Student: How does an antibody grip a patch that is mostly greasy but dotted with charges? My target is a thioesterase domain-containing protein from Mycosphaerellaceae.

Target: MEGKNFLLPWLDIVEVVEAEQLSETMSRATFRFPVQPEFLNPMGTLHAGATSAFFECATTWALFPIAKPGFWKSLGICRTISFTYLRPAVQGEVLLMEYETIHVGKRIAMVRGVIKRERDGAALVTCEHNKYNVNADLKL

Starting Fv, numbered sequentially along each chain: VH: QVQLKESGPGLVQPSQTLSLTCTVSGFIFSFYDINWVRQATGRGLEWMGGVDPFGNTDYNSALKSRLTITRDTSKSQVFLKMHSLQSEDTATYYCARPLGPYGYSPYVMRAWGQGTTVTVSS VL: DIQMTQSPASLSASLGETVTIECRASEDIDDELAWYQQKPGKSPQLLIYNADILKTGVPSRFSGSGSGTQYSLKINSLQSEDVASYFCQHAYRPPPTFGGGTKLELK

The predicted pose of the binder on its target:
Amino acid sequence: MEGKNFLLPWLDIVEVVEAEQLSETMSRATFRFPVQPEFLNPMGTLHAGATSAFFECATTWALFPIAKPGFWKSLGICRTISFTYLRPAVQGEVLLMEYETIHVGKRIAMVRGVIKRERDGAALVTCEHNKYNVNADLKL
Amino acid sequence: QVQLKESGPGLVQPSQTLSLTCTVSGFIFSFYDINWVRQATGRGLEWMGGVDPFGNTDYNSALKSRLTITRDTSKSQVFLKMHSLQSEDTATYYCARPLGPYGYSPYVMRAWGQGTTVTVSS
Amino acid sequence: DIQMTQSPASLSASLGETVTIECRASEDIDDELAWYQQKPGKSPQLLIYNADILKTGVPSRFSGSGSGTQYSLKINSLQSEDVASYFCQHAYRPPPTFGGGTKLELK
């Protein structure tokens, strides 16, 4: 398969529909997008690679409501990320990507996410993203 | 729908300070950079600078000494202040939102305001 | 700063023709090239980003190509609503800079 760029076309259409700071270290965010033809695998369902790219971005953005100079300003880098694919998604379905922080310390953050189908609320993919705060180790 | 709208004075005298406001709506403003771009009549486009969600700024070096960009997330507004105006600063001024949230393609201007024309004349 | 050189400065073409606008960067910009359309009296509007990706909603008669320092915008089957000025812009590093523009008119 020729190199697919899922991320840039997704950035063009993704909508941040909720963003909330729950405490100094806890946040939640929800993103929304319709499944486009360019995101599909040859079988006509949402490509797992596209899903992985979108999750990595969105779980990183879930830190925005709590990020500030001196605390996760760079939003960190991925240490580990895992996905559990529960159900396929097809073209024309609208997806909600719901994220919340599970733990945010000085060096480590854990963000959990679920992609749901908007029409019926079915869970399609779950994600756990362990992030490292590069700012915690940088000289300033 | 994503909207940006510039407002400010249409006519300013040389050596005065320009103050412009960009009011945004239709998107979660706290996730995005906002850029300022200007266009002199019959000339090209010039990126002036931008401000990220945390208030950090990035300025065109040609303008940096007299340009200040700030934002107020609670008002969904971005402000441009430019000192020591000269006739060469006569232009249409635009604010623009990048393609994606902070960290992605901050210079690709996905959505533009309608522009506000500023004339600097004595 | 990276200099963007755009050619031609103006262009006249008939409905249905294919036109090509060229953009050259003074150094390699790694495909971080955008194209904008500006209709008379309006603000610029994004057409293409990353050299060849169409913004959502842009007609498929527009296409972008190129790499390194040389990029092109192509309009197939010119329509009357395509009368506009066209600008290239690199997004590779600050400051982003624009080409001088190409004014497209109908014959």

Tutor: It has to cover nonpolar side chains without stranding charged ones away from water. The target offers Leu7, Leu8, Leu11, Trp61 and Phe64 on helices and Val16 on a strand, alongside Asp12 and Lys73. Every structure and effect here is predicted, and none is measured. Binder residues carry VH or VL, and all others are the target's.

Student: After VL Y49K and L54F, how well does this binder bind?

Tutor: Probably far less well than before. Framework residue VL Tyr49 lies against Leu8 and hydrogen-bonds to its backbone, while VL Leu54 only grazes Asp12. The variant has no reliable pose. Losing the ring may be the problem, but the two mutations can't be separated.

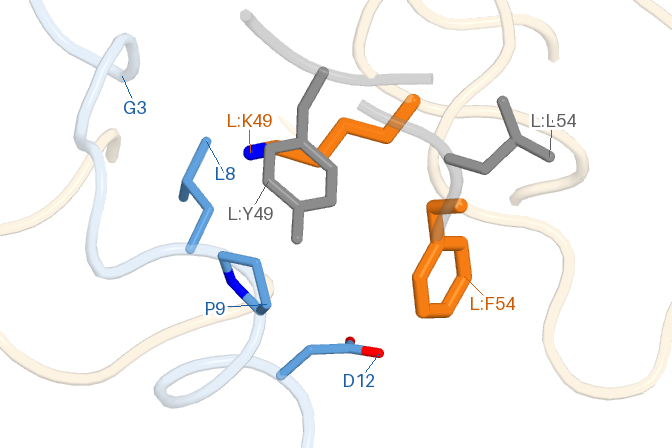
VL Y49K and L54F near target Leu8, Pro9 and Asp12, with old side chains gray, new ones orange and target residues blue. These views use one predicted model apiece and draw its polar contacts as dashes; the text counts only contacts that most of the models share.

Student: Does VH Y104I improve binding?

Tutor: No, it is predicted to make binding worse. In CDR-H3, VH Tyr104 spans Leu7, Leu11, Cys57 and Trp61. Isoleucine reaches only Leu11 and Trp61, and contacts elsewhere with Leu8, Leu11 and Lys68 drop away. Being greasy seems insufficient without the tyrosine's reach.

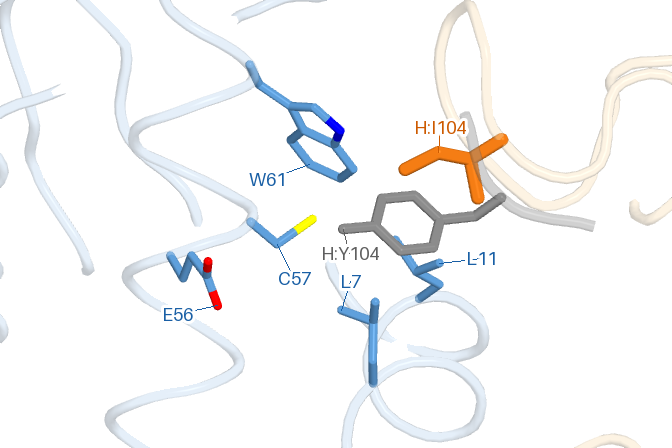
VH Y104I with target Leu7, Leu11, Cys57 and Trp61.

Student: What happens to binding with VH N56D?

Tutor: Predicted binding increases. VH Asn56 in CDR-H2 hardly meets Lys73, whereas aspartate forms a salt bridge with it. The shape is nearly the same, so the charge probably explains the gain. We carry this forward.

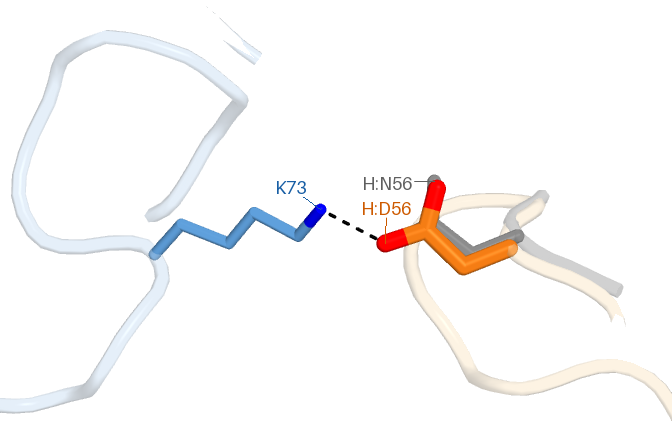
VH N56D with target Lys73.

Student: VL T56K: keep or toss?

Tutor: Either, since predicted binding is about the same. In CDR-L2, both residues touch Ile13 and hydrogen-bond to Asp12 through their own backbone. Lysine gives up threonine's other hydrogen bond to Asp12 and gains one to Gln36, apparently an even trade. The threonine stays.

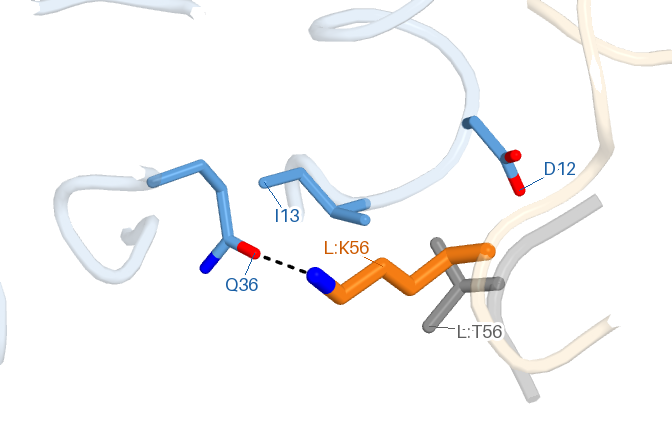
VL T56K with target Asp12, Ile13 and Gln36.

Student: Is the VH G100W variant a stronger or weaker binder than the best design so far?

Tutor: Weaker, by prediction. VH Gly100 in CDR-H3 just brushes Leu11. Tryptophan reaches Leu7 and Leu8, but VH Leu99 loses Leu11, VL Tyr49 loses Asp12 and VL Asn50 loses Leu8. The added bulk seems to unseat its neighbours.

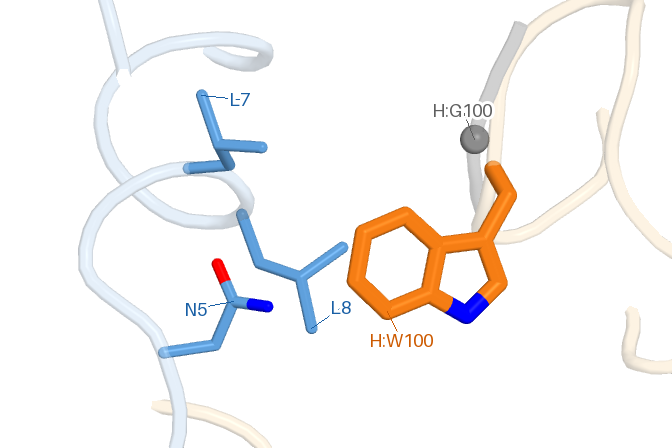
VH G100W with target Asn5, Leu7 and Leu8, the old binder laid onto the new pose.

Student: Would VH S30A, F31L and Y102H together be expected to raise or lower binding?

Tutor: Lower it sharply, most likely. VH Ser30 has no steady contact, but VH Phe31 in CDR-H1 nestles among Val16, Ala19, Trp61, Phe64 and the target's own Phe31. VH Tyr102 rests on Phe64, its backbone hydrogen-bonded to Trp61. No dependable pose emerges. Reduced nonpolar cover is a plausible cause, though this step isolates no mutation.

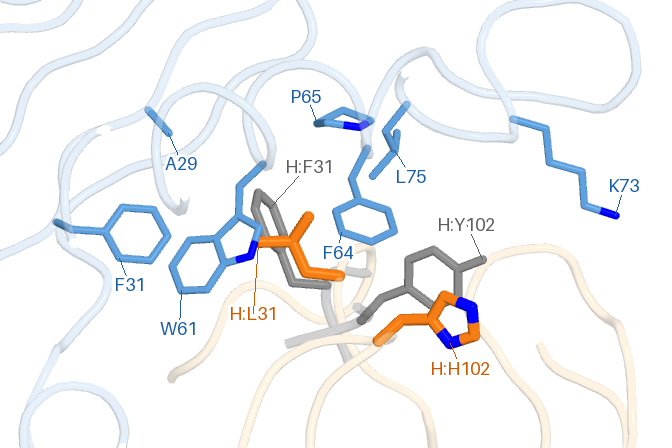
VH F31L and Y102H with target Phe31, Trp61 and Phe64.

Student: How well does it bind after VH F31W and G100Y with VL Y49A?

Tutor: Probably far less well. This step enlarges the snugly placed VH Phe31, adds a ring at VH Gly100 and strips the VL Tyr49 ring from Leu8. Any of these could hurt, and the pose is too uncertain to say which.

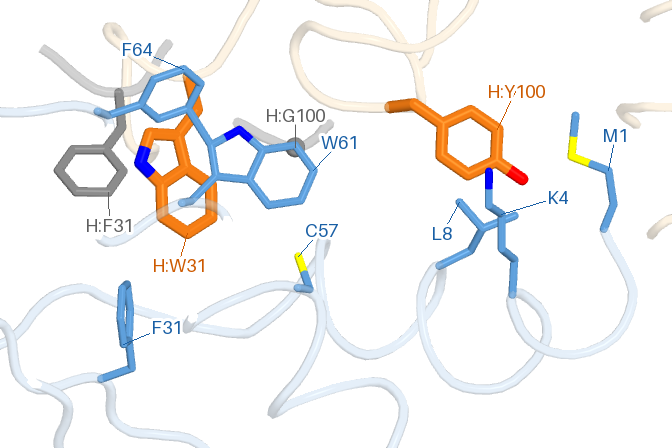
VH F31W and G100Y with target Leu8, Phe31, Trp61 and Phe64.

Student: Does VH F54N improve binding?

Tutor: No, predicted binding gets worse. VH Phe54 in CDR-H2 covers Phe64, Ala67, Lys68 and Lys73, and asparagine retains only Lys73. A small amide presumably can't replace a ring against Phe64 and the lysines' carbon chains.

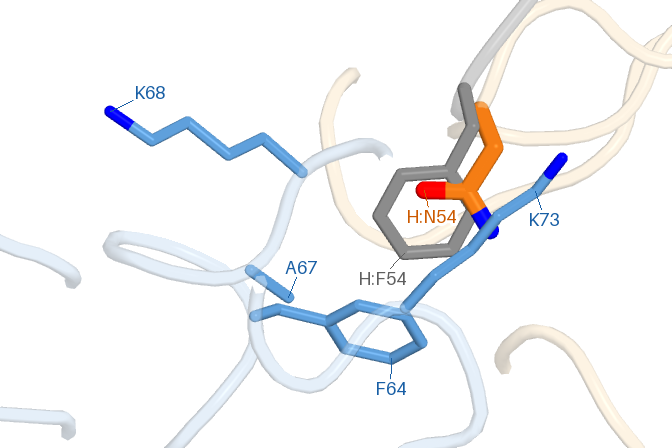
VH F54N with target Phe64, Ala67, Lys68 and Lys73.

Student: What happens if VH G100R goes in?

Tutor: Binding is expected to decrease. Unlike glycine, arginine contacts Leu8 and forms a salt bridge with Asp12. But the pose shifts, separating VH Pro53 from Phe64, VH Leu99 from Leu11 and VH Tyr104 from Leu7. As with tryptophan, a large side chain here seems to cost more than it gains.

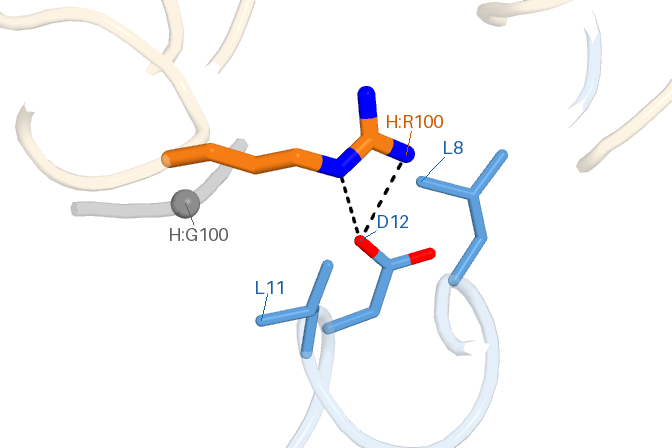
VH G100R with target Leu8, Leu11 and Asp12.

Student: VH I28E, Y102L and S105V: keep or toss?

Tutor: Keep; predicted binding improves. VH Glu28 touches Val16, as isoleucine does. VH Leu102 lacks tyrosine's backbone hydrogen bond to Trp61 but packs against both Trp61 and Phe64. VH Val105 grazes Leu8 and Leu11, where serine has no steady contact. VH Phe31 also gains Pro65, and VH Tyr104 trades its Leu7 contact for a hydrogen bond to Trp61. A better nonpolar fit may be responsible, but the credit belongs to the set.

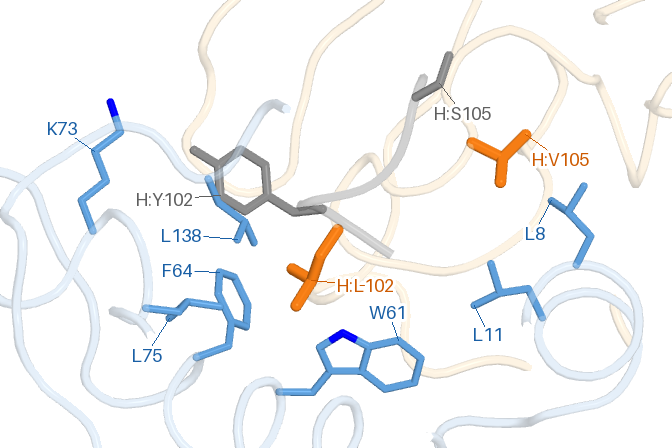
VH Y102L and S105V with target Leu8, Leu11, Trp61 and Phe64.

Student: Is a variant with VH S30A and D33G stronger or weaker than the best design so far?

Tutor: Stronger, in the predictions, so both are carried forward. In CDR-H1, VH position 30 only skims Phe64 either way, and VH position 33 has no steady contact. The new Pro65 contact and Trp61 hydrogen bond disappear, and VH Tyr104 leaves Leu11, so the contacts don't explain the gain.

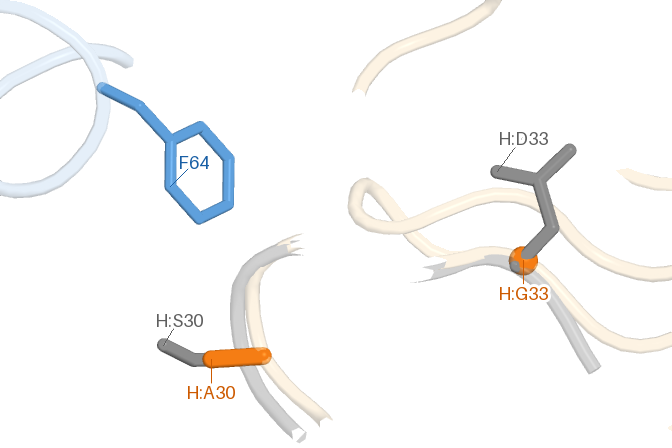
VH S30A and D33G with target Phe64.

Student: Would VH F31L, Y32D and F54Y be expected to raise or lower binding?

Tutor: Lower it greatly, most likely. VH Leu31 misses Ala19, and VH Asp32 loses tyrosine's faint touch on Val14 and Val16. VH Tyr54 hydrogen-bonds to the Lys73 backbone but loses Ala67. Elsewhere, VH Glu28 gains Glu18 and a backbone hydrogen bond with Val16, and VH Arg97 pairs with Glu15. However, VH Tyr104 leaves Cys57 and Trp61, and VH Arg110 loses its salt bridge with Asp12. The gains at the edge apparently can't repay these central losses. F31L features in both this setback and an earlier one, but never alone.

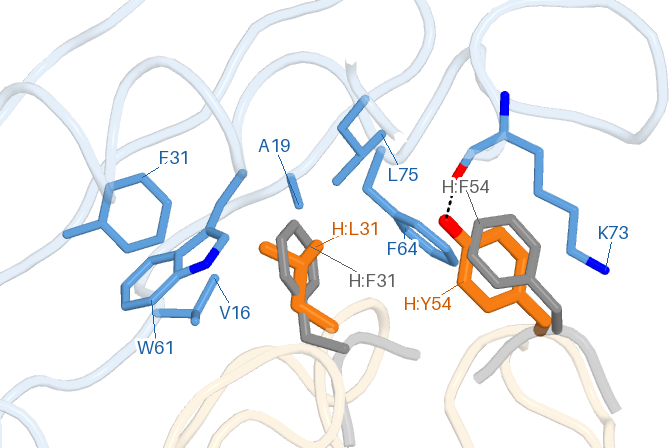
VH F31L and F54Y with target Val16, Ala19, Phe31, Trp61, Phe64 and Lys73.

Student: After VH G100Y and Y104F with VL Y49V, how well does it bind?

Tutor: Probably far less well, and no trustworthy pose is found. VH Tyr104, which lies against Leu7, Cys57 and Trp61, loses its hydroxyl, while valine can't supply the ring or hydroxyl that VL Tyr49 offers Leu8. Bulk at VH position 100 is again suspect, so this says little about Y104F alone.

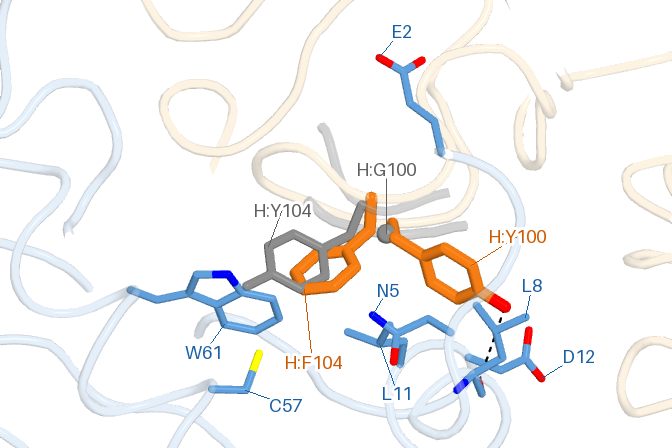
VH Y104F and G100Y with target Leu8, Leu11, Cys57 and Trp61.

Student: Does VH E28P improve binding?

Tutor: No, the prediction is worse binding. Both residues touch Val16, so the contacts give no reason. Proline might constrain CDR-H1 awkwardly beside the target strand.

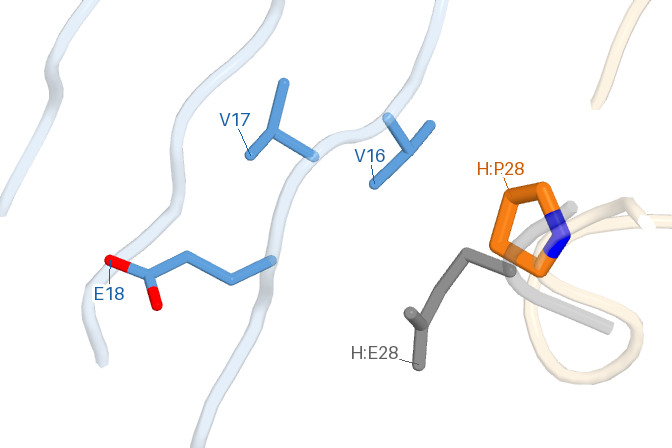
VH E28P with target Val16, Val17 and Glu18.

Student: Which design is best overall?

Tutor: The one carrying VH I28E, S30A, D33G, N56D, Y102L and S105V, with VL unchanged. It is predicted to bind far better than the start, and its modelled interface is confident.

Its sequence: VH: QVQLKESGPGLVQPSQTLSLTCTVSGFEFAFYGINWVRQATGRGLEWMGGVDPFGDTDYNSALKSRLTITRDTSKSQVFLKMHSLQSEDTATYYCARPLGPLGYVPYVMRAWGQGTTVTVSS VL: DIQMTQSPASLSASLGETVTIECRASEDIDDELAWYQQKPGKSPQLLIYNADILKTGVPSRFSGSGSGTQYSLKINSLQSEDVASYFCQHAYRPPPTFGGGTKLELK

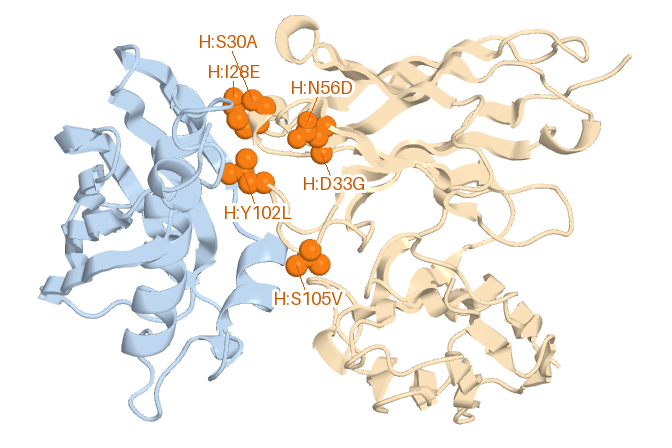
The whole final complex, with the target pale blue, the binder pale orange and side chains that differ from the start as orange spheres.

Student: So what does this target want from a binder?

Tutor: The predictions favor broad nonpolar cover around Trp61 and Phe64, from aromatic rings at VH positions 31, 54 and 104 together with VH Pro53, Pro101 and Leu102. Along the helix bearing Leu8 and Leu11, they favor VH Leu99 and VL Tyr49. Charges suit the design where they pair up without disturbing that fit, as VH Asp56 does with Lys73 and VH Arg110 with Asp12.

They disfavor large side chains at VH Gly100, proline at VH position 28, and the smaller, non-aromatic replacements tried for VH Phe54 and Tyr104. Keeping VH Phe31 and VL Tyr49 also looks prudent, though both change only alongside other mutations. Above all, avoid adding a contact that dislodges the packing around it.